# Reading the interface of a minibinder for a DUF3293 protein

The target is a DUF3293 domain-containing protein from Acetobacteraceae.

Target sequence: MAAIMPPTPAVARAYRLSTYHAPGLPVVRIGHRPSWRGVVPQGDVVLLSAYNPGGRRRPDGWNRRMMRRLASALAGLPHVLGEGRLGRWSEPLYAVRMPLARGIVLARRFRQNAVVVLHGNRPARLVYLA

Starting binder: MFEEMLRRFSREEFEKMPPGMREMVRAYRDLQAAVDRGETLESRAEDLGALFDALMRLFPGRSDAEYEALLLGFLRAAFPEQYAEFRREHR

Modelled complex:
């Protein structure tokens, strides 16, 4: 498996400007504390997609197939479908109750450059894998 | 199992290692250098990903949970103090 290039300043800025959305989740921004309403989850919540591995666009049908494969890998873990947004763009993702270590395994398997990890009231963190 | 990864290797031994083993030693060395600089394991997710890649080559055909356990087992053996912190923060 080939390593993915480190983020450019532009890519890093794009991550910081993005917002993340899912049912039951507050709006998430990198470096900001989530505004949980009600019960704060115990343990990690990891935001993970299978779309566009390596940051390179793929056909929509192919991306949907990869998301189905990711959903199969998540079958024993609590998860909900959500999306990441940047300007007019959006990309599906899952918000998953799982330890970060499992998130790293899955992200690497699906050749994703990064995941977002939430833990309690700590600021949301970008975990870059490339 | 991972004890051999912690010993020093000559350059000649390193270059003759089987696939996957060399990658694991490199990931170990990169993580050790980062730990020596005071960085956290979570801040080195790229190196943890490289370790995962090595584990897949050494132990093919495992489940995601098994690779998680292998990754955590390596970290526990190689970086026990940093592993304890990582587990407290990322359960």
């Amino acid at each position: 498996m080939a390593a993915i290039m480190p983020p450019t300043p532009a890519v890093a800025r794009a991550y910081r400007l993005s917002t993340y959305h899912a049912p039951g989740l507050p709006v998430v921004r990198i470096g900001h504390r989530p505004s949980w309403r009600g019960v704060v989850p115990q343990g990690d919540v990891v935001l993970l997609s299978a779309y566009n591995p390596g940051g390179r666009r793929r056909p929509d049908g192919w991306n949907r197939r990869m998301m189905r494969r990711l959903a199969s890998a998540l079958a024993g873990l609590p998860h909900v479908l959500g999306e990441g947004r940047l300007g007019r763009w959006s990309e599906p993702l899952y918000a998953v109750r799982m330890p970060l270590a499992r998130g790293i395994v899955l992200a690497r398997r699906f050749r994703q450059n990064a995941v977002v990890v939430l833990h309690g009231n700590r600021p949301a963190r970008l975990v870059y894998l490339a | 199992m991972f004890e051999e990864m912690l010993r020093r290797f000559s350059r000649e031994e390193f270059e003759k290692m089987p696939p996957g083993m060399r990658e694991m030693v490199r990931a170990y060395r990169d993580l050790q250098a980062a730990v020596d600089r005071g960085e956290t394991l979570e801040s080195r997710a790229e190196d943890l990903g490289a370790l995962f890649d090595a584990l897949m080559r050494l132990f093919p055909g495992r489940s995601d949970a098994e690779y998680e356990a292998l990754l955590l087992g390596f970290l526990r053996a190689a970086f026990p103090e940093q592993y304890a912190e990582f587990r407290r923060e990322h359960r």

All structures and outcomes here are computed predictions, unverified by measurement.

## The contacts around target Arg102 and Val127

Relative to the starting binder, our first reference, E68D probably binds far worse. Binder Glu68, in helix 5, lies against target Ala101 and Arg102 and forms a salt bridge with the arginine. Aspartate keeps the negative charge but is one methylene shorter, so it may fail to reach its partner. This is an inference from the reference, because the variant cannot be placed on the target with confidence.

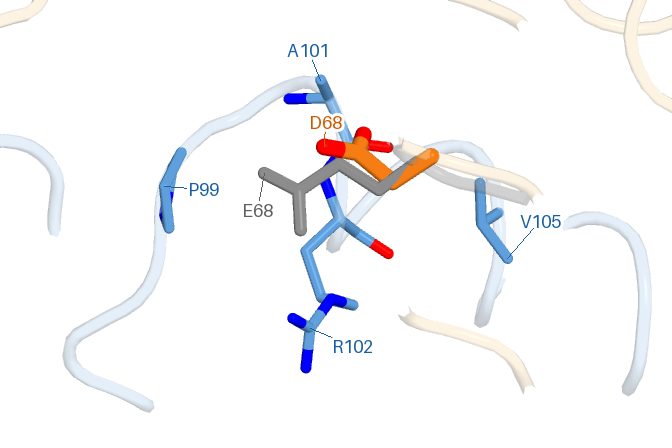
E68D is laid onto the reference pose near target Ala101, Arg102 and Val105, with the old side chain gray, the new one orange and target residues blue. Only one of the repeated predictions is pictured each time, with dashes for its possible hydrogen bonds; the description keeps to bonds found in a majority of the models.

The binder bearing A45I is predicted to underperform the reference by a wide margin. Binder Ala45, in helix 4, only brushes target Ile104, Val127, Tyr128 and Leu129. Such hydrophobic neighbours might seem to suit isoleucine, yet the variant has no reliable placement. Light contact need not mean spare room, and a branched side chain may crowd this spot.

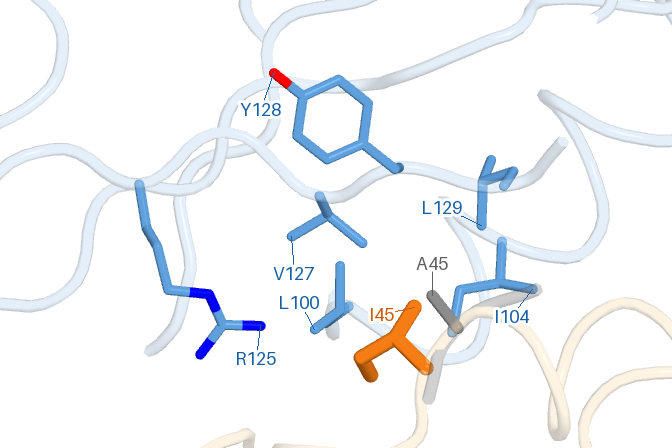
A45I is shown with target Ile104, Val127, Tyr128 and Leu129.

## The binder's C-terminal helix and tail

For F86W, the predicted call is little change in binding, and the reference keeps its phenylalanine. Binder Phe86, in helix 6, rests on target Leu100, while the larger tryptophan also reaches Ala101. Elsewhere, binder Asp64 gains contact with target Val105, but binder Arg91 loses its backbone hydrogen bond with target Asp44. Either aromatic ring appears to fit, and the gains and the loss may cancel.

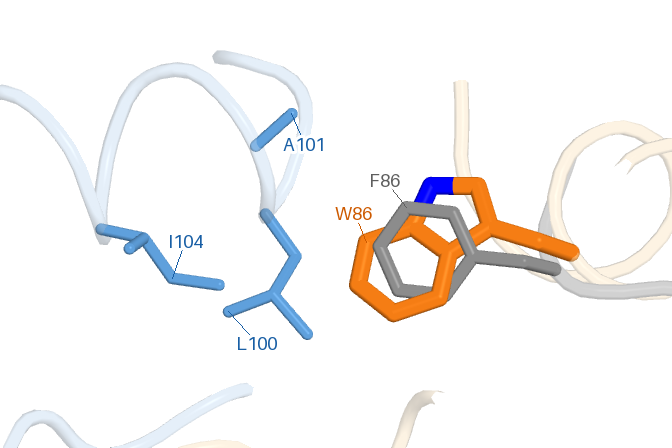
F86W is shown with target Leu100, Ala101 and Ile104.

With R91L, the binder likely ranks far below the reference. Arg91, the binder's last residue, makes a backbone-to-backbone hydrogen bond with target Asp44. Leucine could in principle make the same bond, but no dependable complex emerges for it. The contacts do not explain why this side chain matters so much.

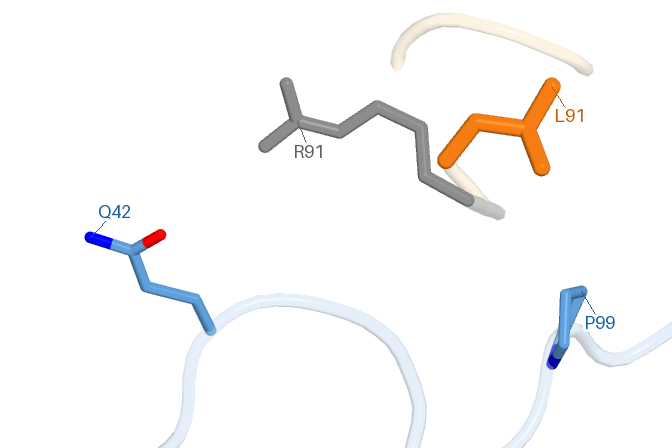
R91L is shown with target Gln42 and Pro99.

E89R, compared with the reference, is predicted to enhance affinity, and this variant becomes the new reference. Binder Glu89, in helix 6, forms a salt bridge with target Arg122, and its backbone hydrogen-bonds to target His119 and Arg122. Arg89 keeps only the backbone bond to Arg122, while binder Glu46 gains a backbone-to-backbone bond with target Tyr128. Giving up a salt bridge would normally be a cost, so the local contacts do not explain the gain. A small shift in how the whole binder sits may contribute.

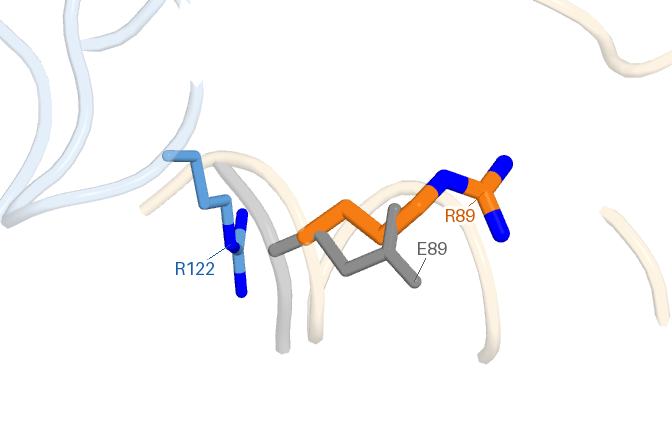
E89R is shown beside target Arg122.

## The binding face of helices 4 and 5

The A65D variant's engagement with the target likely fades sharply against the reference, which now carries E89R. Binder Ala65, in helix 5, just grazes target Arg102. An aspartate could conceivably pair with that arginine, but the variant's position is too uncertain to show it. One possibility is that another acid beside binder Asp64 and Glu68 disturbs their existing salt bridges. Aspartate also favors a helix less than alanine does.

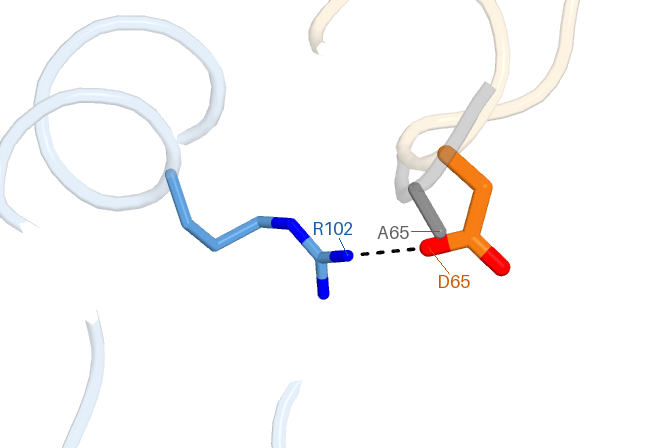
A65D is shown beside target Arg102.

Relative to the reference, A45I, now combined with E89R, probably binds far worse. Binder Ala45 still sits in glancing contact with target Val127, Tyr128 and Leu129, and the isoleucine version again finds no convincing fit. The same result in two backgrounds strengthens the inference that helix 4 needs a small residue here.

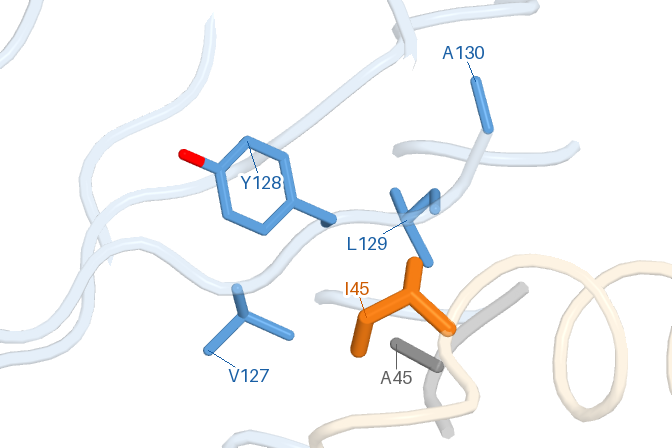
A45I is laid onto the reference pose near target Val127, Tyr128, Leu129 and Ala130.

The binder bearing E46L is expected to fall well short of the reference. Binder Glu46, in helix 4, leans on target Leu129 and Ala130, and its backbone bonds to that of Tyr128. With leucine, the bound arrangement is unresolved. The end of the target chain offers polar backbone groups as well as hydrophobic side chains, and leucine may cover those groups without giving them a hydrogen-bonding partner.

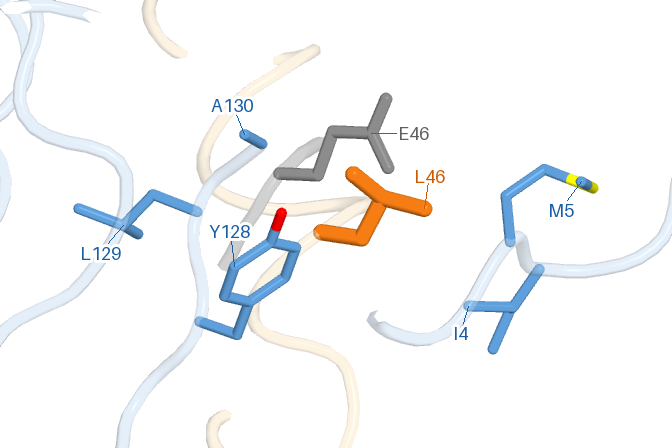
E46L is shown with target Ile4, Met5, Tyr128, Leu129 and Ala130.

For E68D on the E89R background, the predicted call is a large reduction in binding. In the reference, binder Glu68 retains its contact with target Ala101 and its salt bridge to Arg102. The aspartate variant once more lacks a trustworthy placement, which suggests that a matching charge is of little use without enough reach.

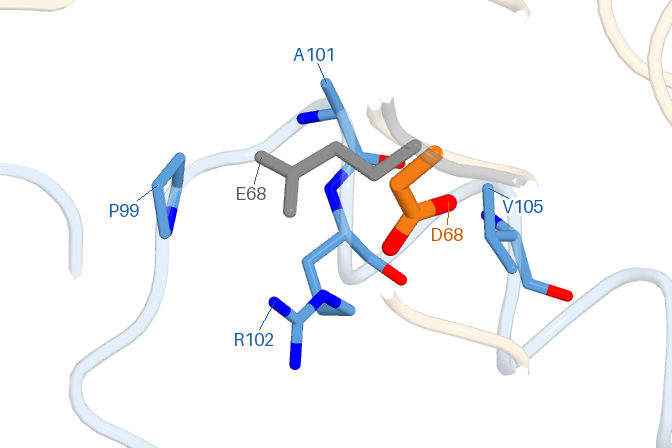
E68D is overlaid on the reference pose near target Pro99, Ala101, Arg102 and Val105.

With E68L, the binder likely ranks far below the reference. Leucine offers a hydrocarbon surface for target Ala101 but cannot form a salt bridge with Arg102, and its actual contacts cannot be assigned. Read alongside E68D, this suggests that binder position 68 needs both length and negative charge, which glutamate supplies together.

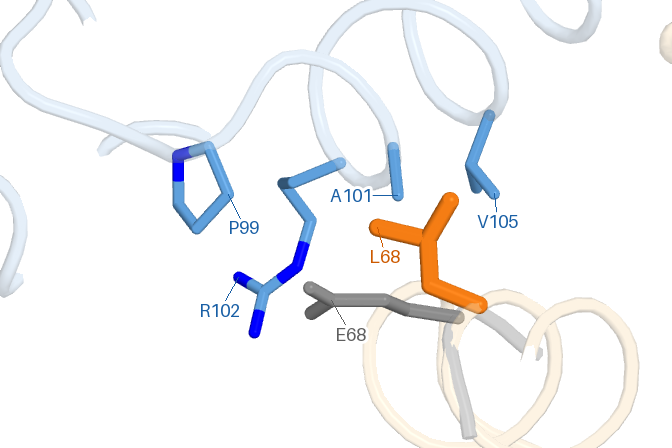
E68L is overlaid on the reference pose near target Pro99, Ala101, Arg102 and Val105.

A50T, compared with the reference, is predicted to reduce affinity greatly. Binder Ala50 makes only marginal contact with target Arg108, and the threonine variant yields no clear binding geometry. Threonine branches close to the backbone and is less comfortable in a helix than alanine. It may therefore distort or crowd the stretch of helix 4 that meets Arg108.

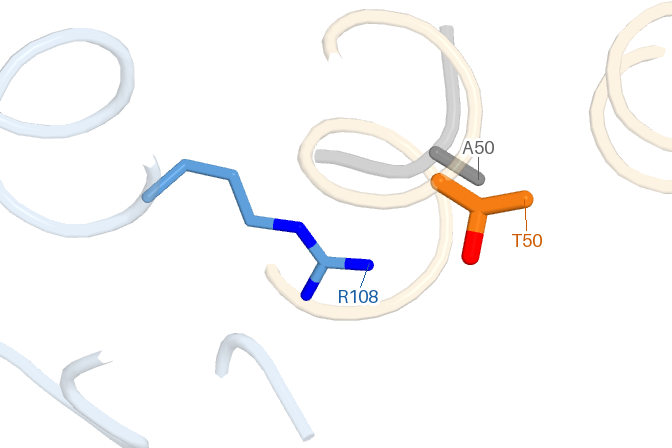
A50T is laid onto the reference pose beside target Arg108.

## Helix 6 against target Arg122 and Ala101

The R89K variant's engagement with the target likely drops far below that of the reference. Binder Arg89 hydrogen-bonds to target Arg122 through its backbone, which lysine shares, yet the lysine variant cannot be positioned reliably. Since arginine ranks above glutamate here and lysine does so poorly, positive charge alone cannot be the advantage. Arginine's flat guanidinium group may matter, but the contacts leave the question open.

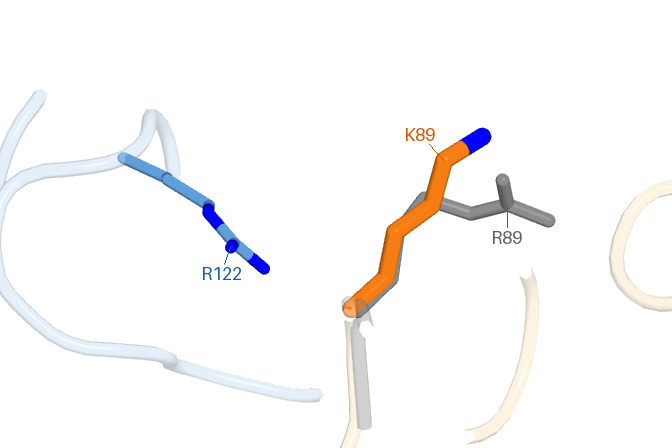
R89K is laid onto the reference pose beside target Arg122.

Relative to the reference, F86I probably binds much worse. In this reference, binder Phe86 rests against target Ala101, whereas the isoleucine variant has no well-defined complex. Tryptophan is tolerated in the starting binder, so the position seems to need more than hydrophobicity. An aromatic ring may span a gap that the shorter, branched isoleucine cannot.

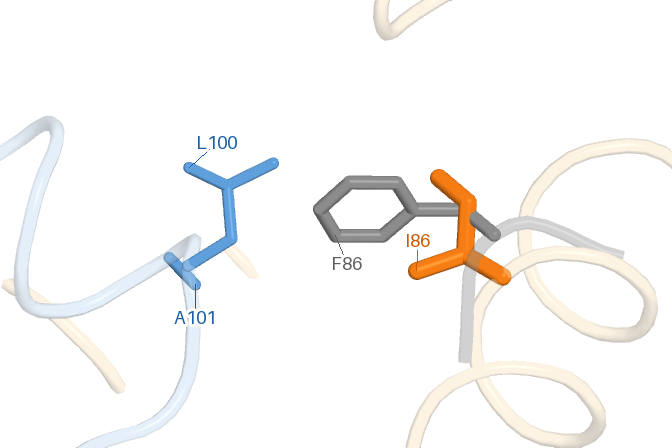
F86I is laid onto the reference pose near target Leu100 and Ala101.

## The ends of the target chain

The binder bearing E46Q is predicted to outperform the reference, and the edit is carried forward with E89R. Like the glutamate, binder Gln46 lies against target Leu129 and Ala130. It loses the backbone bond with target Tyr128, but reaches Ile4 and hydrogen-bonds to the backbones of Met5 and Ala130, linking both ends of the target chain. An amide can donate hydrogen bonds to backbone carbonyls, which neither a carboxylate nor a leucine side chain can do. That plausibly explains why glutamine leads the three.

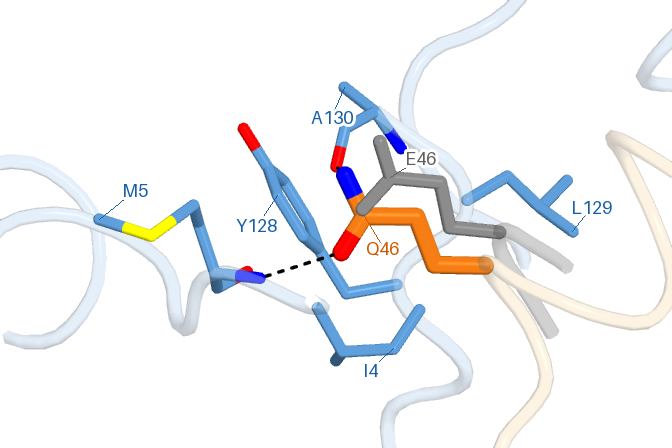
E46Q is shown with target Ile4, Met5, Tyr128, Leu129 and Ala130.

For R29E, the predicted call is reduced binding against this updated reference. Binder position 29 lies in helix 3, and neither arginine nor glutamate keeps a consistent contact with the target, so the interface offers no direct explanation. Reversing the charge might affect the binder's own fold or its longer-range electrostatics.

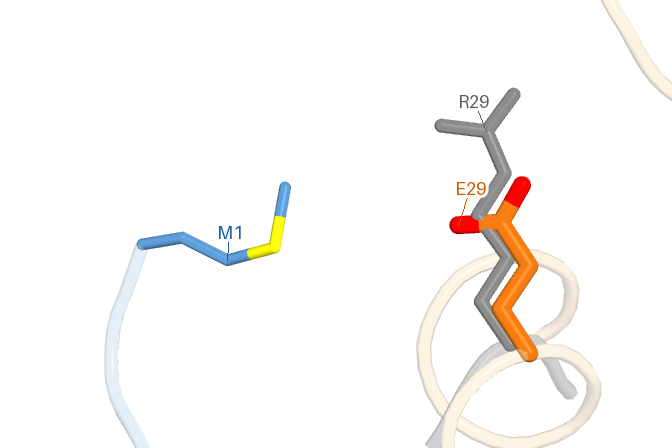
R29E is shown with target Met1.

With D30R, the binder likely ranks above the reference, and the edit joins E46Q and E89R. Binder Asp30, also in helix 3, has no lasting contact with the target, while the longer arginine just reaches target Ala2. Elsewhere, binder Gln46 settles against target Tyr128 and binder Arg89 against target Arg122, while binder Asp53 loses its close packing with target Arg108. The direct contact is so slight that the benefit may be largely indirect.

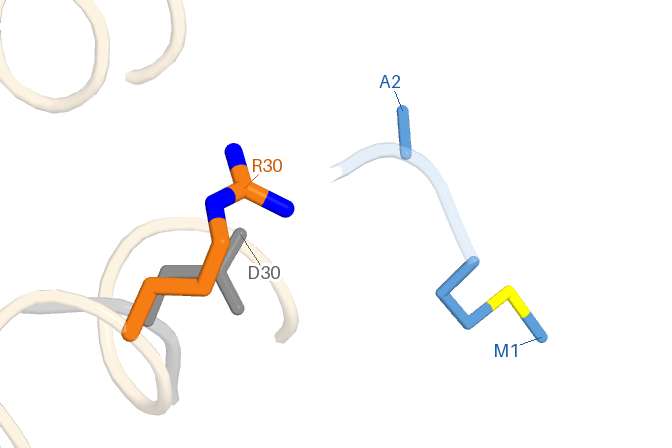
D30R is shown with target Met1 and Ala2.

## The helical surface at target Val105 and Arg108

F52V, compared with the reference, is predicted to enhance affinity greatly, and the edit is kept. Binder Phe52, in helix 4, presses against target Val105, Arg108 and Arg109. Valine retains Val105 and Arg108, and binder Met56 now meets Arg109. Binder Glu42 also gains packing and a backbone hydrogen bond with target Arg125. In exchange, binder Gly49 loses its backbone bond to target Arg108, and binder Asp64 its packing against target Arg109. The ring may have been propping the surfaces apart, with the smaller valine letting them settle together.

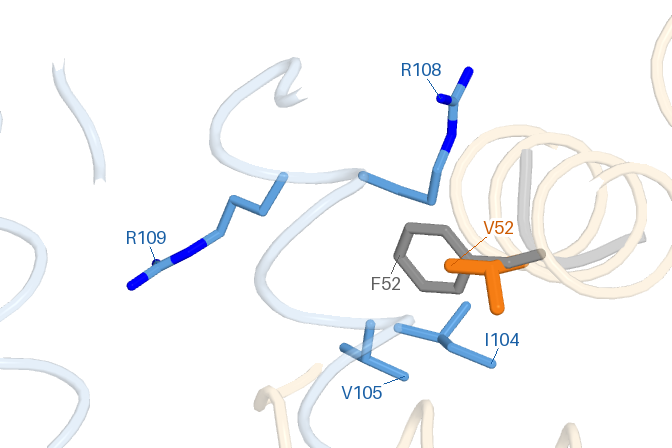
F52V is shown with target Ile104, Val105, Arg108 and Arg109.

## The whole interface

The best design overall carries D30R, E46Q, F52V and E89R. It is predicted to bind far better than the starting binder, and its interface is modelled with confidence.

Final binder: MFEEMLRRFSREEFEKMPPGMREMVRAYRRLQAAVDRGETLESRAQDLGALVDALMRLFPGRSDAEYEALLLGFLRAAFPEQYAEFRRRHR

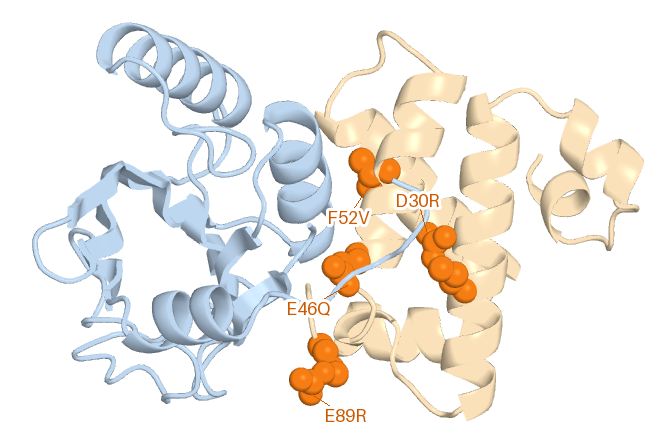
The final complex is shown with the target pale blue, the binder pale orange and the side chains changed by D30R, E46Q, F52V and E89R as orange spheres.

The predictions favor a binder that covers the target helix from Leu100 to Arg109 with hydrophobic side chains of well-matched size. Binder Leu48 meets target Ile104, binder Tyr67 meets Val105, binder Leu72 meets Ala101 and binder Met56 meets Arg109, although no variant tests these positions. Binder position 52 does better with compact valine than with phenylalanine, while position 86, by target Leu100, favors an aromatic ring.

Around this patch, acids pair with the target's arginines: binder Glu68 with Arg102, Asp53 with Arg108, Asp64 with Arg109 and Glu42 with Arg125. Of these, only position 68 is varied, and it strongly favors glutamate. At the target's chain ends, the predictions favor a hydrogen-bonding glutamine at binder position 46 and arginine at 30, which lies against target Ile4 in the final complex. Near the binder's tail, His90 engages target Asp44, Leu100 and Val117, and arginine is preferred at binder positions 89 and 91, despite the like charge of target Arg122 beside the former.

The predictions disfavor replacing the binder's lightly touching alanines at 45, 50 and 65 with the larger residues tried. They also weigh against leucine at 46, 68 or 91, aspartate at 68, isoleucine at 86, lysine at 89 and glutamate at 29. Even an edit that preserves charge can be costly against this target, so length, shape and hydrogen bonding deserve equal attention.